The target was a Knr4/Smi1-like domain-containing protein from Bacillales.

Target sequence: MKHDEIIIQAKRLVERINLKYPDFLGKTAKESDLAKLEKELKIKLSEWYIELYTTAPLIEAEFGIQEDEPDEEYDGVSYIEWGGVDDIIKESTKYEPGISVIKDGFVFLASCSHGSGDPIYVKLSSKQPKVFRIYNDDYSKNQLAEDLVSLFKNAII

The starting binder was a helical miniprotein of 84 residues: MTTDELMAKAQREADELIERSKTVESDAEFRRLSRRFHQLIALYRAYGRQYGDQARVYPFFKALARELRYAYADMREEYRRKKQ

Folding the sequences together gives this model.
């Protein structure tokens, strides 16, 4: 039930993005790309993750997260860009914090250009896949969304 | 300034920053270039959003910002190695 809601909300988010950016379509991954991901990272991907990446064209899509309280000079919104399979592999094998956190089940989700620039991760083993910023210097984690459903529902376009 | 002129200017700025990032030797330069990477990546993503209804402009700025993001990641890893 929660799994189906992830896919539904991802597809609704794609529709909202395409409405605002009619000349841009995000991308999906191929199943062969996800098999490569499993091999390179030595992980097993859940069925919901495979379905998300193969059926909802979020790859390279950009949207906002209300990360901070707005004030007079700053709206508190951090924009993230959803990573593709090659991004996930590169971030998990070449750069910190991805190299160090993969063993704990955290996988790169999206880049962020705001603040420290530290990227956004999901914990794959969680029944409710939680969304974190993980800082590359001390590996501390800041939870940005209760789960993927809330991330997608509350996305700012 | 036309969008063609803006795109050309952005490409030159990005290329210059990437080239400069390959030879960072001091903490001060590292911090200055890091701030510049953050500024340009955010700016180019904002340009993509601002001109999002123009087919060639949006993908250009997204690709440029992506190029900068990885160049910045490379600079951080190389500088970490030098400081060890």
């Amino acid at each position: 039930m929660k799994h189906d809601e992830i896919i539904i909300q991802a597809k609704r988010l794609v529709e909202r993005i395409n409405l605002k950016y009619p000349d841009f379509l995000g991308k999906t991954a191929k199943e062969s790309d996800l098999a490569k991901l499993e091999k390179e990272l030595k992980i097993k991907l859940s069925e919901w993750y495979i379905e998300l990446y193969t059926t909802a064209p979020l790859i390279e899509a950009e949207f906002g997260i209300q990360e901070d309280e707005p004030d007079e000079e700053y709206d508190g919104v951090s924009y993230i860009e959803w990573g593709g399979v090659d991004d996930i592999i590169k971030e998990s094998t070449k750069y910190e914090p991805g190299i160090s956190v993969i063993k704990d089940g955290f996988v790169f989700l999206a880049s962020c250009s705001h603040g420290s620039g530290d990227p956004i991760y999901v914990k794959l083993s969680s029944k409710q896949p939680k969304v974190f910023r993980i800082y590359n210097d001390d590996y501390s984690k800041n939870q940005l969304a209760e789960d993927l459903v809330s991330l997608f529902k509350n996305a700012i376009i | 300034m036309t969008t063609d002129e803006l795109m050309a200017k952005a490409q030159r700025e990005a290329d210059e920053l990437i080239e400069r990032s390959k030879t960072v030797e001091s903490d001060a330069e590292f911090r200055r270039l890091s701030r510049r990477f953050h500024q340009l990546i955010a700016l180019y993503r904002a340009y993509g959003r601002q001109y999002g209804d123009q087919a060639r402009v949006y993908p250009f700025f997204k690709a440029l910002a992506r190029e900068l993001r990885y160049a910045y990641a490379d600079m951080r890893e190389e500088y970490r190695r030098k400081k060890q």

The site on the target included the acidic residues Glu60, Glu62, Glu81, Asp87 and Glu91, and a serine-rich stretch from Ser111 to Ser116. Loops presented the aromatic rings of Tyr21, Phe24 and Tyr95. All structures and binding effects described here were computed, and none was measured.

The first variant changed Tyr58 to Met and Pro59 to Tyr in the binder's third helix. Tyr58 had rested against target Tyr21 and Phe24, while Pro59 had no lasting contact. The predicted interaction gained greatly in strength over the starting design, and this variant became the baseline. Met58 kept the contact with Phe24, and Tyr59 both packed against that ring and hydrogen-bonded to the backbone of target Leu25. Fuller cover of Phe24 and removal of a proline from a helix could both have helped, but the replacements were not tested separately.

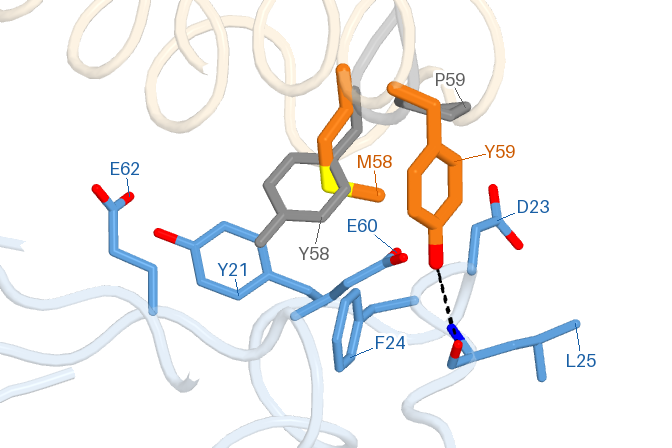
Tyr58 to Met and Pro59 to Tyr near target Tyr21, Phe24 and Leu25, with old side chains gray, new ones orange and target residues blue. Here and below, any dashes link polar atoms that lie close in one sampled model; a bond that most other predictions lack is treated as absent in the text.

The next variant combined His38 to Ser in the second helix with Arg76 to Lys in the third. His38 had lain against target Ser116 and hydrogen-bonded to its backbone, while Arg76 had grazed target Glu96 and Asn136. The pair left a weaker predicted binder and was dropped. Ser38 bonded to the backbone of target Gly115, and Lys76 only brushed Ser116. Lost packing at position 38 may have contributed, as may the loss of the arginine.

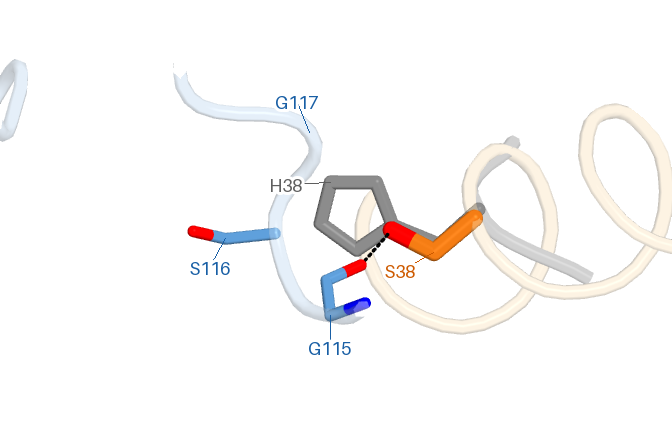
His38 to Ser beside target Gly115, Ser116 and Gly117.

Arg76 to Met was tried alone, again altering the residue that skimmed target Glu96 and Asn136. By the prediction, it probably impaired binding severely. Met76 retained only a faint contact with Asn136. Such light contacts did not explain so large an effect, although removing a positive charge near an acidic surface was a plausible cause.

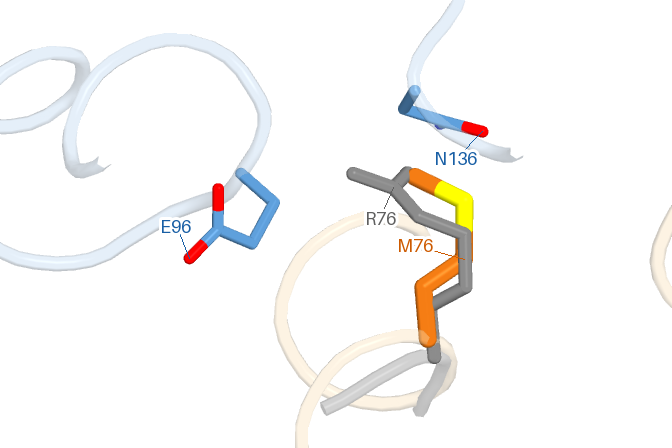
Arg76 to Met near target Glu96 and Asn136.

Arg49 to Ile, in the second helix, was paired with Tyr70 to Arg, in the third. Arg49 had formed a salt bridge with target Glu62 and packed against it and Tyr79. Tyr70 had hydrogen-bonded to target Asp87 and leaned on Lys90 and Tyr95. Modelled engagement of the target waned sharply. The binder could not be placed reliably, so no new contacts could be assigned. Removing two well-connected side chains at once may have left too little to hold it in position.

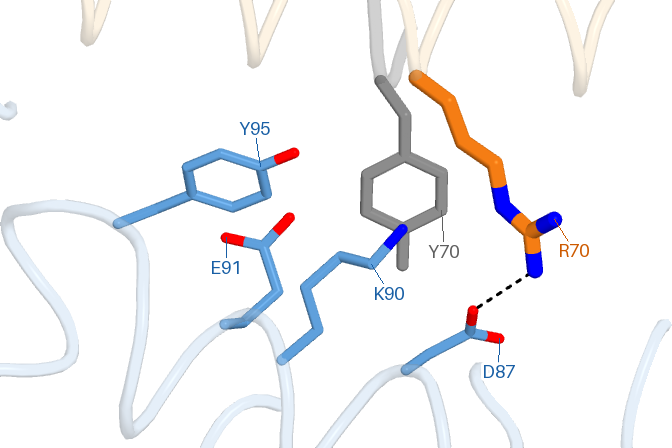
Tyr70 to Arg, with target Asp87, Lys90, Glu91 and Tyr95.

Arg45 to His and Arg49 to Val changed successive turns of the second helix. Arg45 had hydrogen-bonded to target Ser111 and rested on Ser113, while Arg49 had engaged target Glu62 and Tyr79. The computed interaction lost much of its strength against the baseline. No trustworthy arrangement of the complex emerged. Shorter, largely uncharged side chains presumably could not match the arginines' reach or their attraction to the target's glutamates.

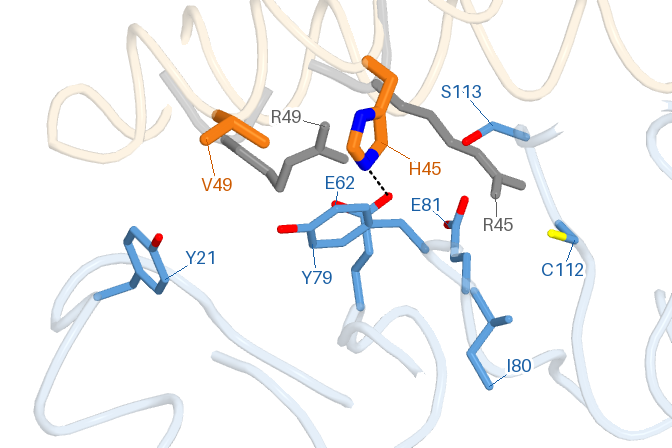
Arg45 to His and Arg49 to Val, with target Glu62, Tyr79, Glu81 and Ser113.

Arg45 to Asp reversed the charge of the residue that had touched target Ser111 and Ser113. It left a far weaker binder in the model. Asp45 hydrogen-bonded to Ser113 but sat close to target Glu62 and Glu81, which probably repelled it. Binder Arg69 also traded its salt bridge with target Glu91 for one with Glu81 and gained a hydrogen bond to Ser111.

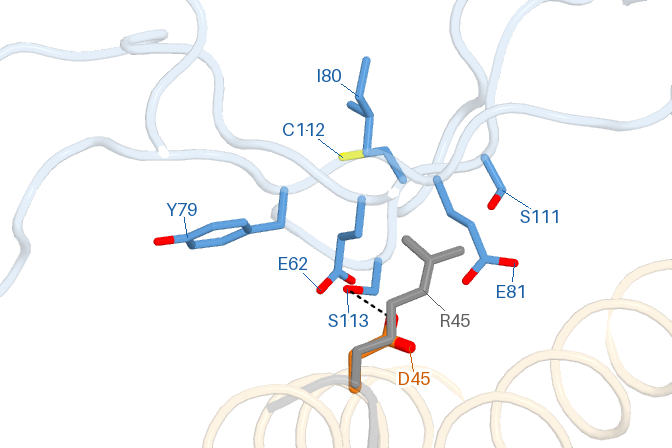
Arg45 to Asp among target Glu62, Glu81, Ser111 and Ser113.

Gly52 to Pro, in a binder loop, came with Tyr59 to Arg. Gly52 had just reached target Tyr21, and Tyr59 had contacted target Phe24 and the Leu25 backbone. The pair was predicted to impair binding. Pro52 settled against Tyr21, Arg59 bonded to the backbone of target Asp23, and binder Lys62 now touched Phe24. These contacts may not have made up for the lost aromatic ring, or the proline may have strained the loop.

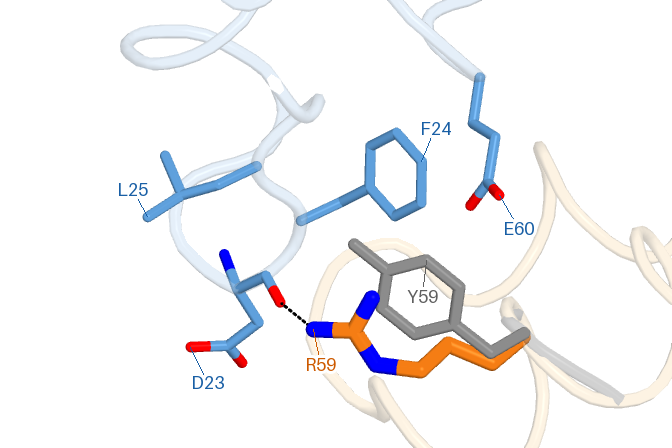
Tyr59 to Arg near target Asp23, Phe24 and Leu25.

Tyr59 to Leu and Glu77 to Arg altered opposite ends of the third helix. Tyr59 had engaged target Phe24 and Leu25, while Glu77 had packed against target Tyr95 and bonded to the Glu96 backbone. Predicted engagement fell steeply. Leu59 found no consistent partner, and Arg77 lay against target Lys94, bringing like charges together. Either change could have been costly, despite new contacts from binder Asp74 to Tyr95 and from binder Arg80 to the backbone of target Asn136.

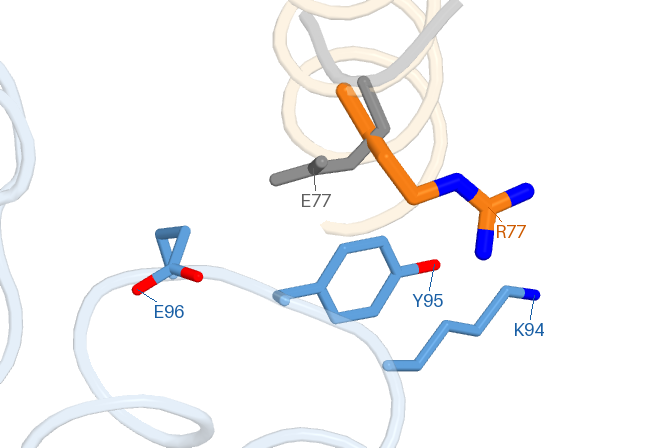
Glu77 to Arg beside target Lys94, Tyr95 and Glu96.

Tyr70 to Glu was combined with Arg76 to Asn. The tyrosine had contacted target Asp87, Lys90 and Tyr95, and the arginine had lightly met target Glu96 and Asn136. The modelled interaction was much weaker than the baseline's. The binder's placement was too uncertain for contacts to be read. The pair removed a ring and made the binder more negative, which probably suited this acidic site poorly.

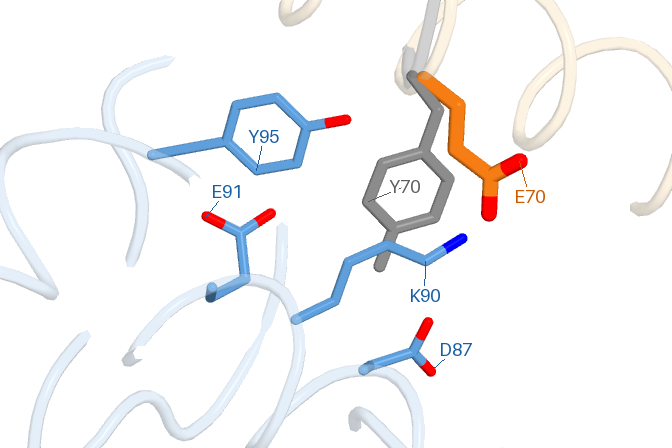
Tyr70 to Glu, with the variant laid onto the earlier design's pose near target Asp87, Lys90, Glu91 and Tyr95.

Arg76 to Met was then paired with Arg80 to Glu, further along the third helix. Arg76 had grazed target Glu96 and Asn136, and Arg80 had hydrogen-bonded to Asn136. The replacements left a much poorer predicted binder. Met76 scarcely reached Asn136, Glu80 made no stable contact, and binder Glu77 lost its bond to the Glu96 backbone. Lost positive charge was again a likely reason, but Met76 alone had already been very damaging, so the part played by Glu80 was unclear.

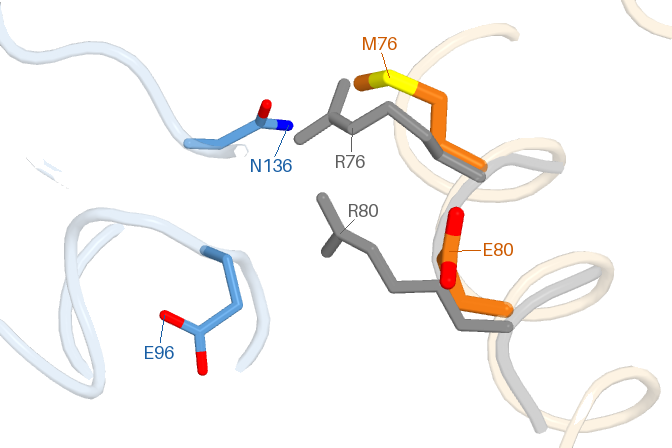
Arg76 to Met and Arg80 to Glu near target Glu96 and Asn136.

Arg45 to Tyr put an aromatic ring where the arginine had met target Ser111 and Ser113. The calculation indicated that it probably impaired binding. Tyr45 hydrogen-bonded to target Glu81 and packed against it and Ser113. Binder Lys62 gained a salt bridge with target Glu62, as did binder Arg66 with Glu81. A large, neutral hydrogen-bond donor seemed to fill part of the arginine's role, costing less than aspartate had.

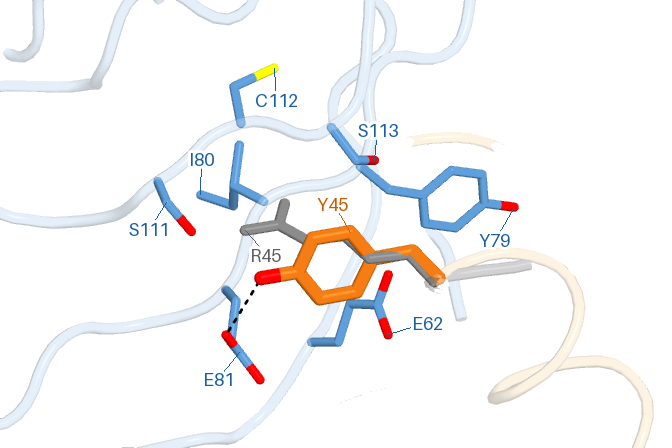
Arg45 to Tyr among target Glu62, Glu81, Ser111 and Ser113.

Arg45 to Glu came together with Tyr70 to Arg. Arg45 had touched target Ser111 and Ser113, and Tyr70 had touched target Asp87, Lys90 and Tyr95. Computed engagement waned greatly. The binder adopted a different pose, with Glu45 against target Tyr79 and near the like charge of Glu62, and Arg70 forming salt bridges with target Glu60 and Glu81. The rearranged charges apparently no longer matched the original orientation.

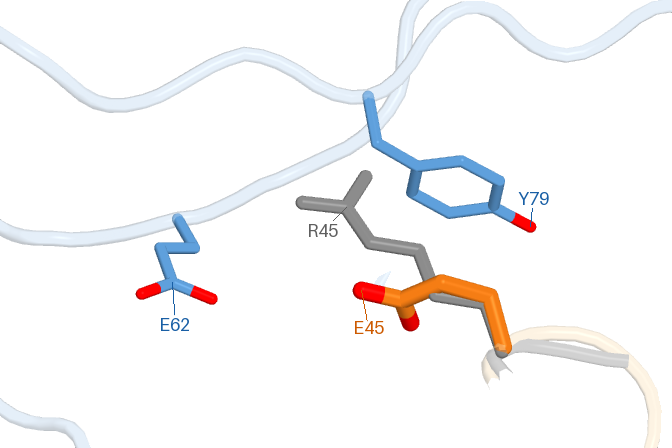
Arg45 to Glu near target Glu62 and Tyr79, with the old binder laid onto the new pose.

His38 to Leu was paired with Asp53 to Asn, a loop replacement. His38 had packed against target Ser116 and bonded to its backbone, and Asp53 had brushed target Asp23. The predicted interaction gained strength, and both replacements joined Met58 and Tyr59 in the baseline. Leu38 kept the packing without the hydrogen bond, while Asn53 lightly touched the target from Lys20 to Asp23. Considered alongside the serine variant, this suggested that bulk mattered more than hydrogen bonding at position 38. Removing a negative charge near Asp23 could equally have helped.

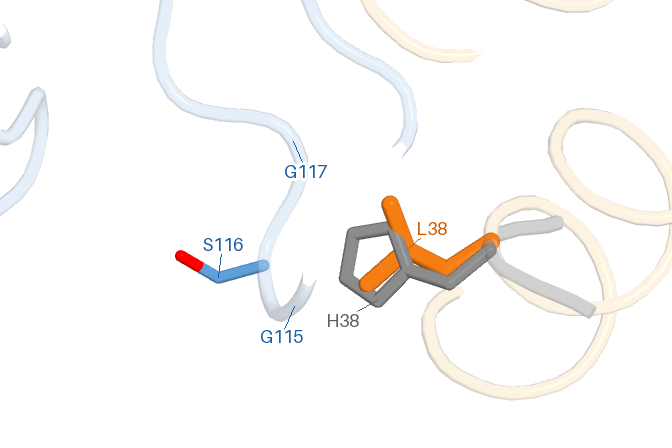
His38 to Leu beside target Gly115, Ser116 and Gly117.

Arg45 to Ile was made on this baseline, where the arginine had formed a salt bridge with target Glu62, bonded to Ser111 and the Tyr79 backbone, and lain against Cys112 and Ser113. It left a binder expected to be far weaker. Ile45 hardly reached Glu62 and Ser113, and binder Arg49 and Arg69 lost packing against target Glu62 and Phe108, respectively. A short, branched hydrocarbon presumably could not sustain that polar network.

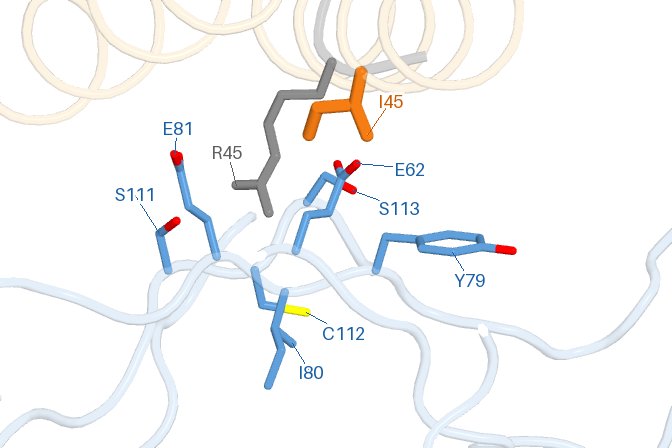
Arg45 to Ile among target Glu62, Tyr79, Ser111 and Ser113.

Ala73 to Leu enlarged a third-helix residue that had rested on target Tyr95. It was predicted to improve binding and was kept. Leu73 packed against the same ring, probably covering it more fully. Binder Tyr70 gained a hydrogen bond to target Glu91 and binder Arg76 gained one to the target's Glu96 backbone, although binder Arg69 lost its packing against target Phe108.

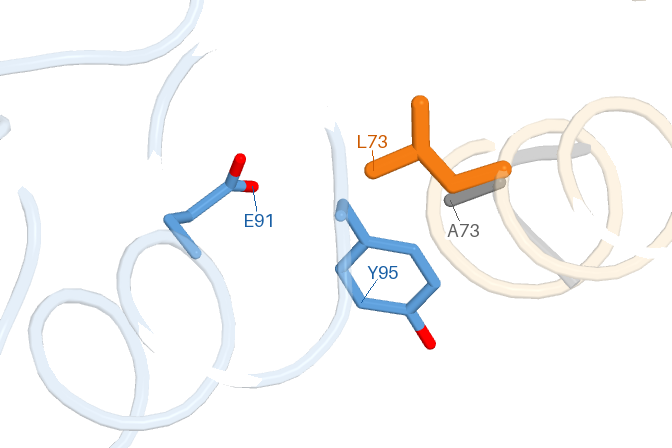
Ala73 to Leu near target Glu91 and Tyr95.

This variant ranked highest in the series, with predicted binding far stronger than at the start. It carried Leu38, Asn53, Met58, Tyr59 and Leu73, and its interface was modelled with confidence.

Final sequence: MTTDELMAKAQREADELIERSKTVESDAEFRRLSRRFLQLIALYRAYGRQYGNQARVMYFFKALARELRYAYLDMREEYRRKKQ

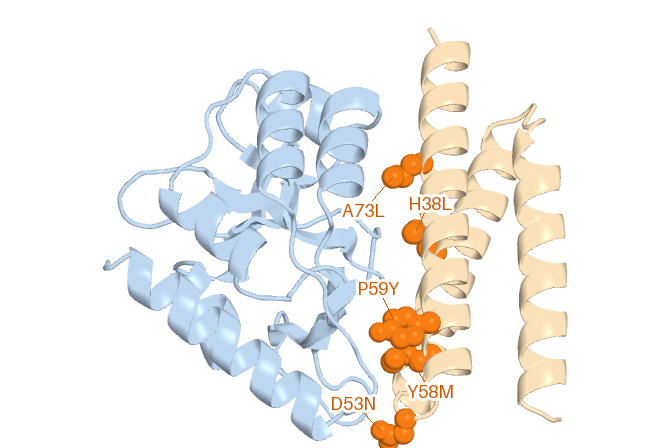
The final complex, with the target pale blue, the binder pale orange and side chains that differ from the start as orange spheres.

Overall, the predictions favored a binder that met the target's acids with long, positive side chains. Arg45 outranked every substitute tried, and Arg76 mattered despite its initially light contacts. Arg49, Lys62, Arg66 and Arg69 formed salt bridges with target Glu62, Glu81, Asp87 and Glu91, respectively, though none was tested alone. Around these charges, the predictions favored substantial packing groups: methionine at 58 with tyrosine at 59 against target Phe24, tyrosine at 70 and leucine at 73 against target Tyr95, and leucine at 38 against target Ser116, accompanied by a neutral residue at 53. They disfavored acidic or short side chains at 45 and loss of charge at 76. On the less direct evidence of paired replacements, they also argued against removing Arg49 or the rings at 59 and 70, and against a positive charge at 77 beside target Lys94.